A lone tryptophan lay among tyrosines and phenylalanines at the binding site of a bacterial peptidyl-prolyl cis-trans isomerase, an enzyme that speeds the isomerization of peptide bonds preceding proline. The binder was a nanobody of 118 residues. A structure prediction model produced every complex and outcome described here, and none was measured.

Target sequence: MRILSALAFALASAVPSAQTPAPAKLPAPPDVAAPPADATKTVSGLATKVITPGTGKDHPAKDDVVTVHYTGWKTDGTMFDSSVARGKPSSFGVARVIAGFGEGLQLMVPGEKRRLWIPEALAYKGQREPKGMLVFDVQLIDIPTHAPPDVKAPPTDAKKTASGLAYRMLQQGTGGRHPRSNSQVQVHYTGWTTDGKMFDSSVVRGQPAEFALDGVIAGWTEGLQLMFEGEKTRFWIPEKLAYGGKQAPYGLLVFDVELLKIQ

Starting nanobody: QVQLQESGGGLVQPGGSLRLSCAASGSISSFLAVGWYRQVPGKERELVATIFRANPTSFADSARGRFTISRGNAKNTVYLQMNNLKPEDTAVYYCWSLKDLKPSDSTWGQGTQVTVSS

Predicted complex (target, then binder):
């Protein structure tokens, strides 16, 4: 009886590869069969090894979103998934991935590459393919829900409006029109206070938010009218353009806003 | 619009503890912020403690280290645990919520009196 049919049917799930080249098959690491003696084992039974040290200082928390490159193999060396093979990083909520992967992410810092040997109990628990221990190489690229490095104050190259609103484009939009002050908009956003604490995020919730611009804080009403669809922009919103010191959140507020749609 | 009802206020000796409760008429678990303010007569209302939707807590300097804020098991409750109370903590305490980024989405309770005997 040939075992190749189970693995072949996993490879046959390669999405529309009939119209595009099949994703590159990445070779398994030499220690794919079992964690090596120099791997660190956590109390949960997760085994890990740092492959490339990171340059960041902060670890993802359970409520964070991360951007990674990853490749996953079964212990026989068969690749079952890879963002590297797709040519584009993937973003995940730390709480929404299999338990061993999420635990492994929380040990990492940005820039780090780490190998994970994830016992079946911390993966799919035998309830679906792939079964058994899973082995991942994971590179943590970014934690987009973490405060930006310029959260304390606008950088010197930020633009500033007459009201005192400061902003800096992070991603150019593709649209050709701006919202008006009474527009309905769909956005992804994250907001921080200047101490770097995130107080709100549609990215963490995993779905866009919708707002009428004529009722939100004044810094949003003004700021989003400067944007095009597809644009992502950081705003530093003085307290007078936020809640005016009358209620929390207080002080300068920093938002990253992606304008998804003008409705 | 949710309605907020405070309870648990009263008279306490210095160094004592009180736990304030806020019951909302509906779920506030998805609100941008929930928390507690207080007001001494003749002064402006001031923040004591807040829980934001992304789940960080924030405290006034006067409350930090002595007070904690938490959600109840039900999605409609918020608690303020006040320890090591001082006479200057005497005030009316208000539960407060902010549903979303609109300033007009804020709602206040009626208040509960806390009195710390001198």
């Amino acid at each position: 009886m040939r075992i190749l049919s189970a693995l072949a049917f996993a490879l046959a799930s390669a999405v529309p590869s009939a119209q595009t080249p099949a994703p590159a098959k990445l070779p398994a690491p030499p220690d794919v069969a079992a964690p090596p003696a120099d791997a660190t084992k956590t109390v949960s039974g997760l085994a890990t090894k740092v492959i490339t040290p990171g340059t960041g200082k902060d670890h993802p928390a359970k409520d964070d979103v991360v951007t990674v490159h990853y490749t996953g193999w079964k212990t026989d060396g068969t690749m079952f998934d890879s963002s590297v093979a797709r040519g584009k990083p993937s973003s995940f909520g730390v709480a929404r991935v299999i338990a061993g992967f999420g635990e492994g992410l929380q040990l990492m810092v940005p820039g780090e590459k780490r190998r994970l040997w994830i016992p079946e109990a911390l993966a799919y628990k035998g309830q679906r393919e792939p079964k058994g221990m899973l082995v991942f190489d994971v590179q943590l690229i970014d934690i987009p829900t973490h405060a930006p490095p310029d959260v304390k104050a606008p950088p010197t190259d930020a633009k500033k409006t007459a009201s005192g609103l400061a902003y800096r484009m992070l991603q150019q939009g593709t649209g050709g029109r701006h919202p008006r002050s009474n527009s309905q908009v769909q956005v992804h956003y994250t907001g921080w206070t200047t101490d770097g604490k995130m107080f709100d995020s549609s990215v963490v919730r995993g779905q866009p938010a919708e707002f009428a611009l004529d009722g939100v804080i004044a810094g949003w009403t003004e700021g989003l009218q400067l944007m095009f669809e597809g644009e992502k922009t950081r705003f530093w919103i003085p307290e007078k353009l936020a809640y005016g010191g009358k209620q929390a959140p207080y002080g300068l507020l920093v938002f990253d806003v992606e304008l998804l749609k003008i409705q | 619009q949710v309605q907020l009802q405070e309870s648990g206020g009263g008279l306490v000796q210095p160094g004592g503890s009180l736990r304030l409760s806020c019951a909302a008429s509906g779920s506030i678990s998805s609100f941008l912020a929930v928390g507690w303010y207080r007001q001494v007569p003749g002064k402006e209302r001031e923040l004591v403690a807040t829980i934001f939707r992304a789940n960080p807590t924030s405290f006034a300097d006067s409350a930090r280290g002595r007070f904690t804020i938490s959600r109840g098991n039900a999605k409609n409750t918020v608690y303020l645990q006040m320890n090591n109370l001082k006479p200057e903590d005497t005030a009316v305490y208000y539960c407060w919520s902010l549903k979303d980024l609109k300033p007009s989405d804020s709602t206040w309770g009626q208040g509960t009196q806390v009195t710390v005997s001198s």

Residues were numbered sequentially along each chain, not by an antibody scheme. The tryptophan, target W220, joined Y189, F211, V216 and F255 around L101 of the binder's CDR3. The binder's CDR2 ran alongside target M198, F199 and D200, near R205, while its framework residues Y37 and L47 met the target loop bearing Y250. Each trial mutated the best design so far, called the parent, and was judged against it.

## Trial 1: D100Y

Binder D100, in CDR3, rested against target F211 and lay close to the like charge of target D200. With the mutation D100Y, the modelled interface deteriorated, and the starting design remained the parent.

The variant could not be placed on the target with confidence, so there were no reliable new contacts to read. Removing an apparent repulsion was not enough, perhaps because a tyrosine ring was too bulky here or the aspartate helped shape the loop.

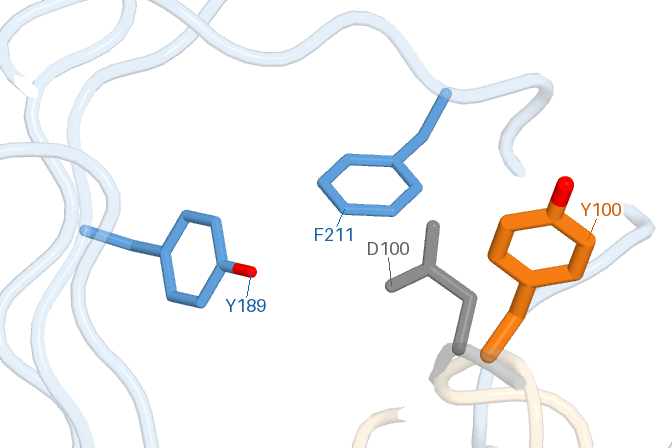
Binder D100Y beside target Y189 and F211, with the old side chain in gray, the new one in orange and target residues in blue. In every panel, a dashed line is a polar contact in that particular model; the text counts only contacts that most of the models share.

## Trial 2: S58Q and L98K

This trial paired S58Q in CDR2 with L98K in CDR3. Binder S58 had no persistent contact with the target, and L98 lay against target Y243. The predicted effect was strongly positive, and the double mutant became the parent.

Q58 reached target P249 and Y250 and hydrogen-bonded to the Y250 backbone. K98 kept the contact with Y243 and added a hydrogen bond to target Q247. Elsewhere, binder Y37 and T50 gained packing against Y250 and A248 respectively, while the hydrogen bonds from binder R53 to Y189 and binder W96 to Q247 disappeared, as did the contact of binder A54 with D200. Both new side chains offered a polar tip on a flexible stem, which probably suited this target loop, but the trial could not divide the credit between them.

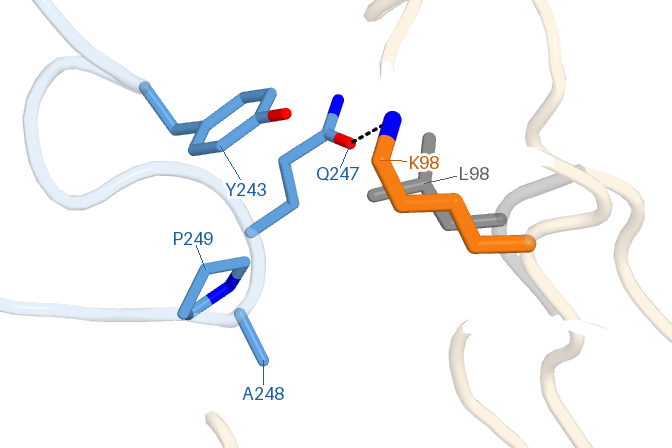
Binder L98K with target Y243, Q247, A248 and P249.

## Trial 3: F52D

The ring of binder F52, in CDR2, sat against target F199, A248 and P249. Replacing it through F52D made the modelled interface deteriorate sharply, and the parent was kept.

No dependable pose emerged. An aspartate among these nonpolar residues would give up the ring's packing and bury a charge without a partner, a likely reason for the loss.

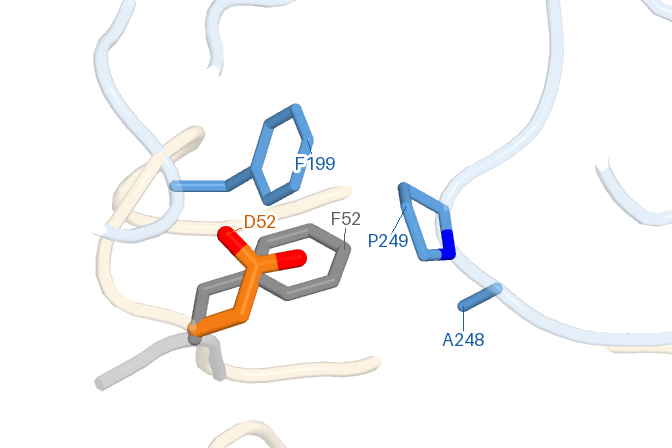
Binder F52D, laid onto the parent's pose, with target F199, A248 and P249.

## Trial 4: L101F and P103R

The mutations L101F and P103R both fell in CDR3. Binder L101 nestled among target Y189, F211, W220 and F255, its backbone hydrogen-bonded to Y243. Binder P103 touched V216, I217 and Y243 and made a backbone hydrogen bond to Q247. Their combined predicted effect was strongly negative, and neither was carried forward.

F101 kept the bond to Y243 and most of its aromatic neighbours, but met F199 and D200 in place of W220. R103 left I217, Y243 and Q247, forming hydrogen bonds to the backbone of target D214, G215 and V216. Binder Q58 also lost touch with P249. The new hydrogen bonds apparently did not repay the loss of a close nonpolar fit, though either mutation could have been mainly responsible.

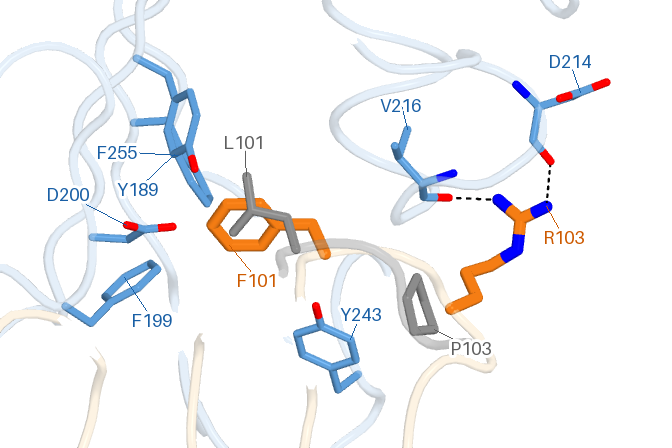
Binder L101F and P103R with target Y189, F199, D200, D214, V216, Y243 and F255.

## Trial 5: L32S

In CDR1, binder L32 leaned on target D200. The mutation L32S left the modelled interface about as good as before, and the parent stayed.

The serine only grazed D200. The model also dropped the packing of binder Y37 on Y250, that of L101 on F255, and the hydrogen bond from K98 to Q247. A leucine against a charged residue may have contributed little, and these other contacts seemed able to lapse at little cost.

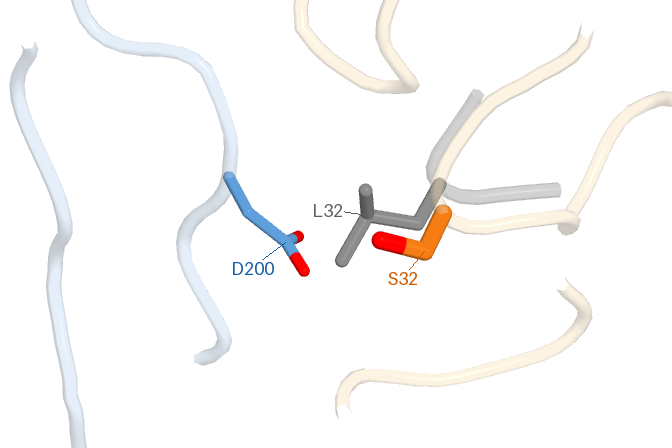
Binder L32S next to target D200.

## Trial 6: F52Y

The mutation F52Y added a hydroxyl to the binder ring that lay against target F199, A248 and P249. Its predicted effect was neutral, so phenylalanine was retained.

Y52 touched the same residues, although binder Y37, T50 and Q58 lost packing along the target's A248 to Y250 stretch. Set beside the aspartate result, this suggested that the ring was the useful feature and the hydroxyl merely tolerated.

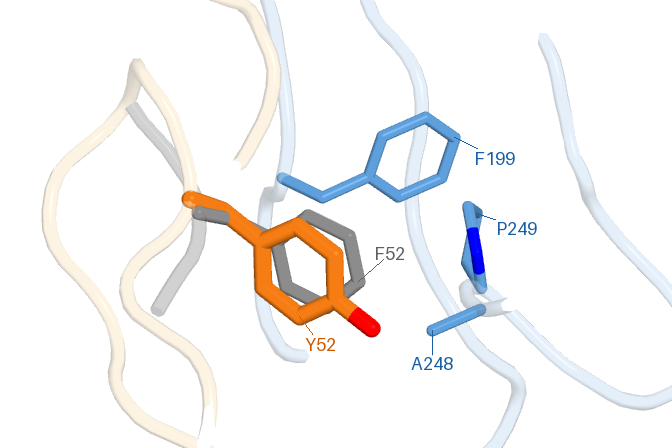
Binder F52Y with target F199, A248 and P249.

## Trial 7: R53Y

Binder R53, in CDR2, formed a salt bridge with target D200 but also sat near the positive charge of target R205. The modelled interface improved with R53Y, which joined the parent.

Y53 packed against R205. The backbone of binder S30 gained a hydrogen bond to that arginine, and binder K102 came to rest on F211. Binder D100 was no longer close to D200, and binder S106 lost a hydrogen bond to Q247. An aromatic ring can lie favorably against an arginine, and exchanging repulsion for such packing probably outweighed the lost salt bridge.

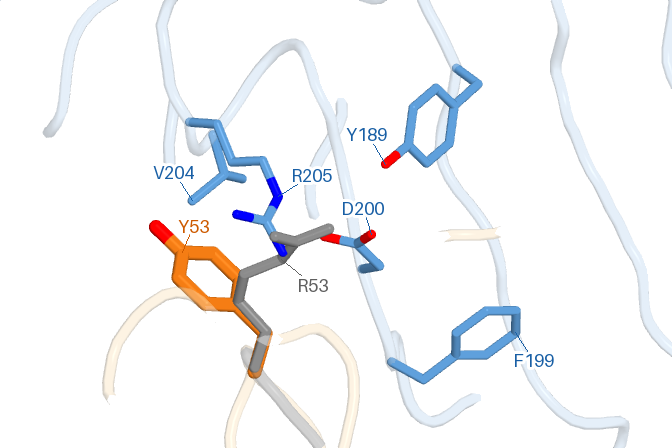
Binder R53Y with target Y189, F199, D200, V204 and R205.

## Trial 8: L32R and S106W

Here L32R replaced the binder leucine touching target D200, and S106W replaced a CDR3 serine that only brushed target Q247. Together they had a large negative predicted effect and were discarded.

The model found no convincing placement for the variant. Since serine had been tolerated at position 32, loss of the leucine was an unlikely explanation by itself. Added bulk at either position, or a new positive charge near target R205, could have been the obstacle.

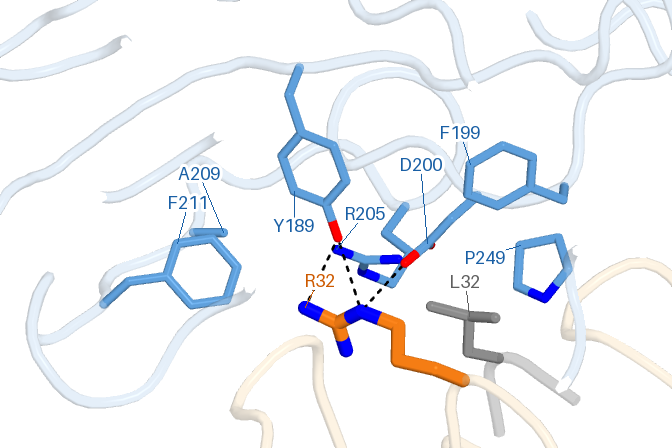
Binder L32R with target Y189, F199, D200, R205, A209, F211 and P249.

## Trial 9: K98N and K102W

The mutations K98N and K102W replaced lysines in the binder's CDR3. K98 lay against target Y243 and hydrogen-bonded to Q247, while K102 touched F211. Marked deterioration of the modelled interface followed, leaving the parent unchanged.

The variant's position on the target was uncertain. Asparagine may have been too short and polar to cover Y243 as leucine and lysine had, or tryptophan may have crowded the loop. The two effects could not be separated.

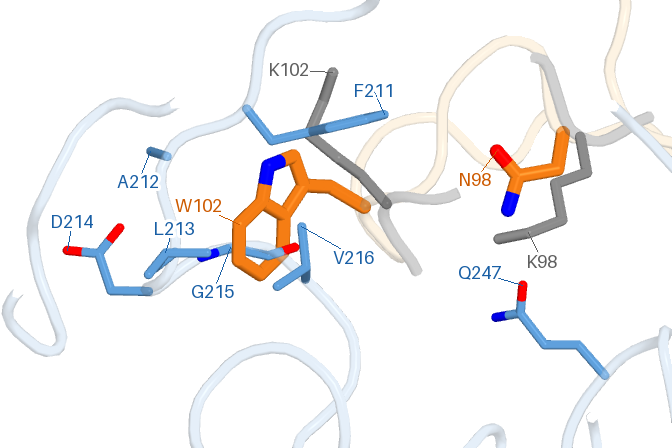
Binder K98N and K102W, laid onto the parent's pose, with target F211, the A212 to V216 stretch and Q247.

## Trial 10: Y53D and K102S

Binder Y53 rested on target R205, and binder K102 on target F211. When Y53D and K102S shortened both, the predicted effect was heavily negative, and the parent was retained.

No trustworthy complex was obtained. An aspartate might have paired with R205, but it would also have approached the negative D200, much as arginine had faced one opposite and one like charge. Loss of the lysine's packing was another possible cause.

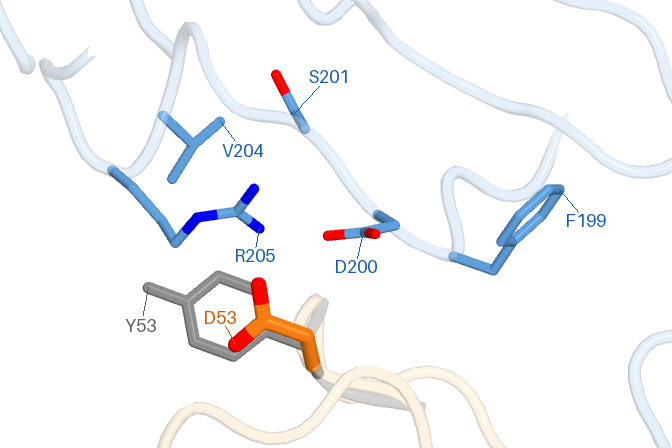
Binder Y53D with target F199, D200, S201, V204 and R205.

## Trial 11: P56S

The CDR2 proline P56 touched target K197 and M198. The mutation P56S had a positive predicted effect and was carried into the parent.

S56 remained against K197 and formed a hydrogen bond to the M198 backbone. Proline cannot donate a hydrogen bond, whereas serine has both an amide NH and a hydroxyl. The gain plausibly came from satisfying exposed target backbone, perhaps helped by a less constrained loop.

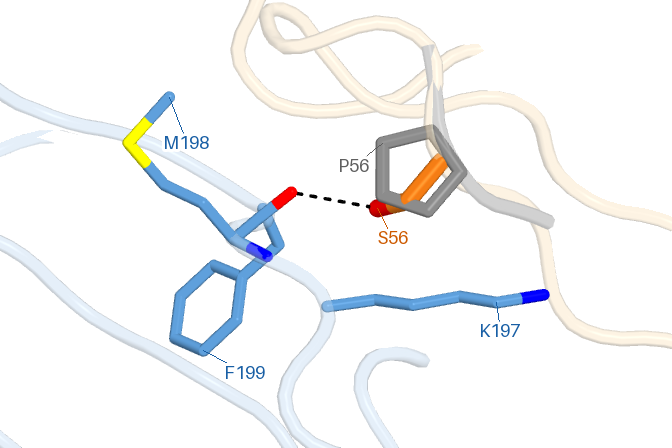
Binder P56S with target K197, M198 and F199.

## Trial 12: F52L and Y53F

Neighbouring binder residues changed in F52L and Y53F. F52 had contacted target F199, A248 and P249, and Y53 had contacted R205. The modelled interface deteriorated, and both mutations were dropped.

L52 held F199 and P249 but no longer reached A248. F53 touched D200, V204 and R205 and made a main-chain hydrogen bond with F199, while binder D100 lost its contact with F211. Leucine may have filled the space less well than a ring, or the tyrosine hydroxyl may have mattered in the charged surroundings of position 53.

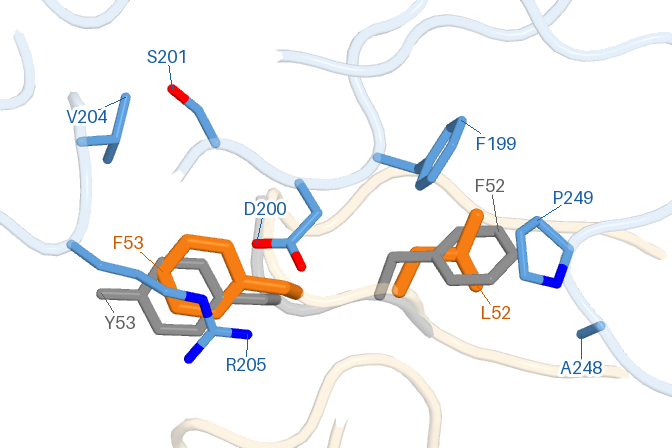
Binder F52L and Y53F with target F199, D200, S201, V204, R205, A248 and P249.

## Trial 13: Q58T

Binder Q58 lay against target P249 and Y250 and hydrogen-bonded to the Y250 backbone. On its own, Q58T had a large negative predicted effect, so glutamine stayed.

Like the original serine, T58 made no lasting contact with the target, and a new backbone hydrogen bond from binder T57 to K197 did not compensate. Reach therefore seemed essential here. This supported a substantial role for S58Q in the second trial, without settling what L98K had added.

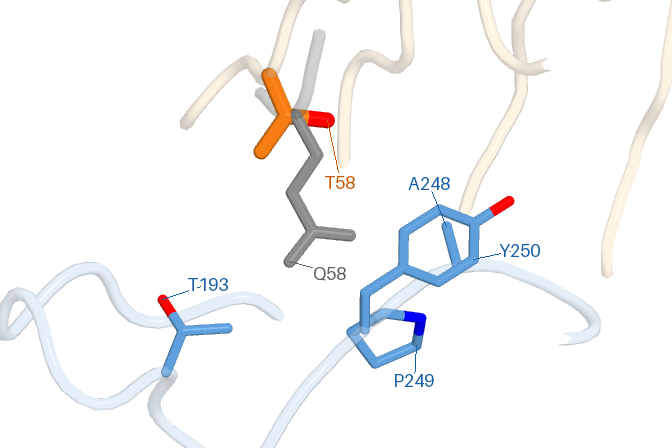
Binder Q58T with target T193, A248, P249 and Y250.

## Trial 14: F31I and Y53L

The mutations F31I and Y53L both bordered target R205, which binder F31 in CDR1 scarcely touched and binder Y53 packed against. The predicted effect was negative, and the parent stood.

I31 remained marginal, and L53 contacted D200 and R205. The backbone of binder K99 gained a hydrogen bond to R205, but binder A54 lost its main-chain bond with F199. Leucine was probably a poorer partner than tyrosine for the arginine, although F31I might also have unsettled the loops.

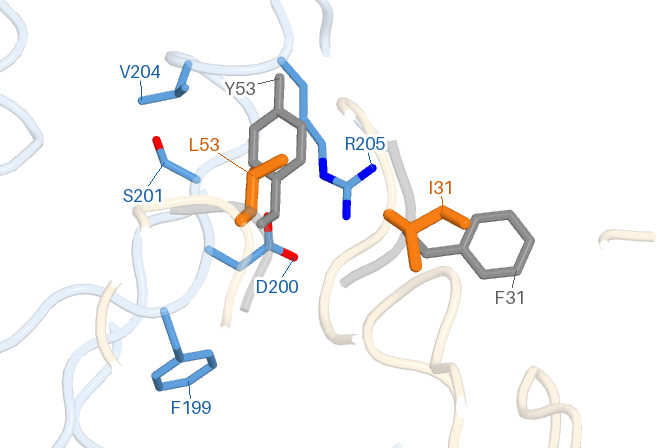
Binder F31I and Y53L with target F199, D200, S201, V204 and R205.

## What the target favored

The best design came from trial 11 and carried R53Y, P56S, S58Q and L98K. Its modelled interface was confident and much improved over the start.

Final nanobody: QVQLQESGGGLVQPGGSLRLSCAASGSISSFLAVGWYRQVPGKERELVATIFYANSTQFADSARGRFTISRGNAKNTVYLQMNNLKPEDTAVYYCWSKKDLKPSDSTWGQGTQVTVSS

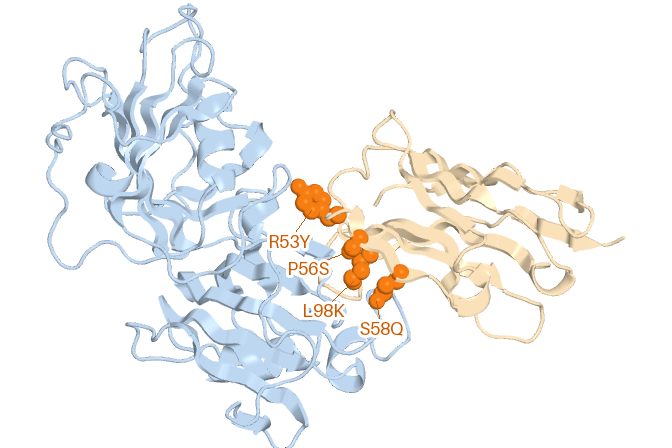
The final complex, with the target in pale blue, the binder in pale orange and side chains that differ from the start as orange spheres.

In CDR2, the predictions favored an aromatic ring at position 52 against target F199, A248 and P249, and tyrosine at 53 against R205. They also favored serine at 56 and the longer glutamine at 58, bonding to the backbones of target M198 and Y250. In CDR3, the best model kept L101 in the aromatic pocket containing target W220, P103 against V216, I217 and Y243, and K98 spanning Y243 and Q247, though these were tested only in paired mutations. Binder Y37, L47, A54 and W96 supplied further contacts but were never varied, while position 32 tolerated a small residue.

The predictions argued against aspartate at 52, a short side chain at 58 and tyrosine at 100, and preferred a neutral ring to arginine between target D200 and R205. Every variant that put a new aromatic residue into CDR3 fared worse, although most carried a second mutation. Overall, the models favored preserving the compact fit of CDR3 while placing polar groups within reach of the target's exposed backbone.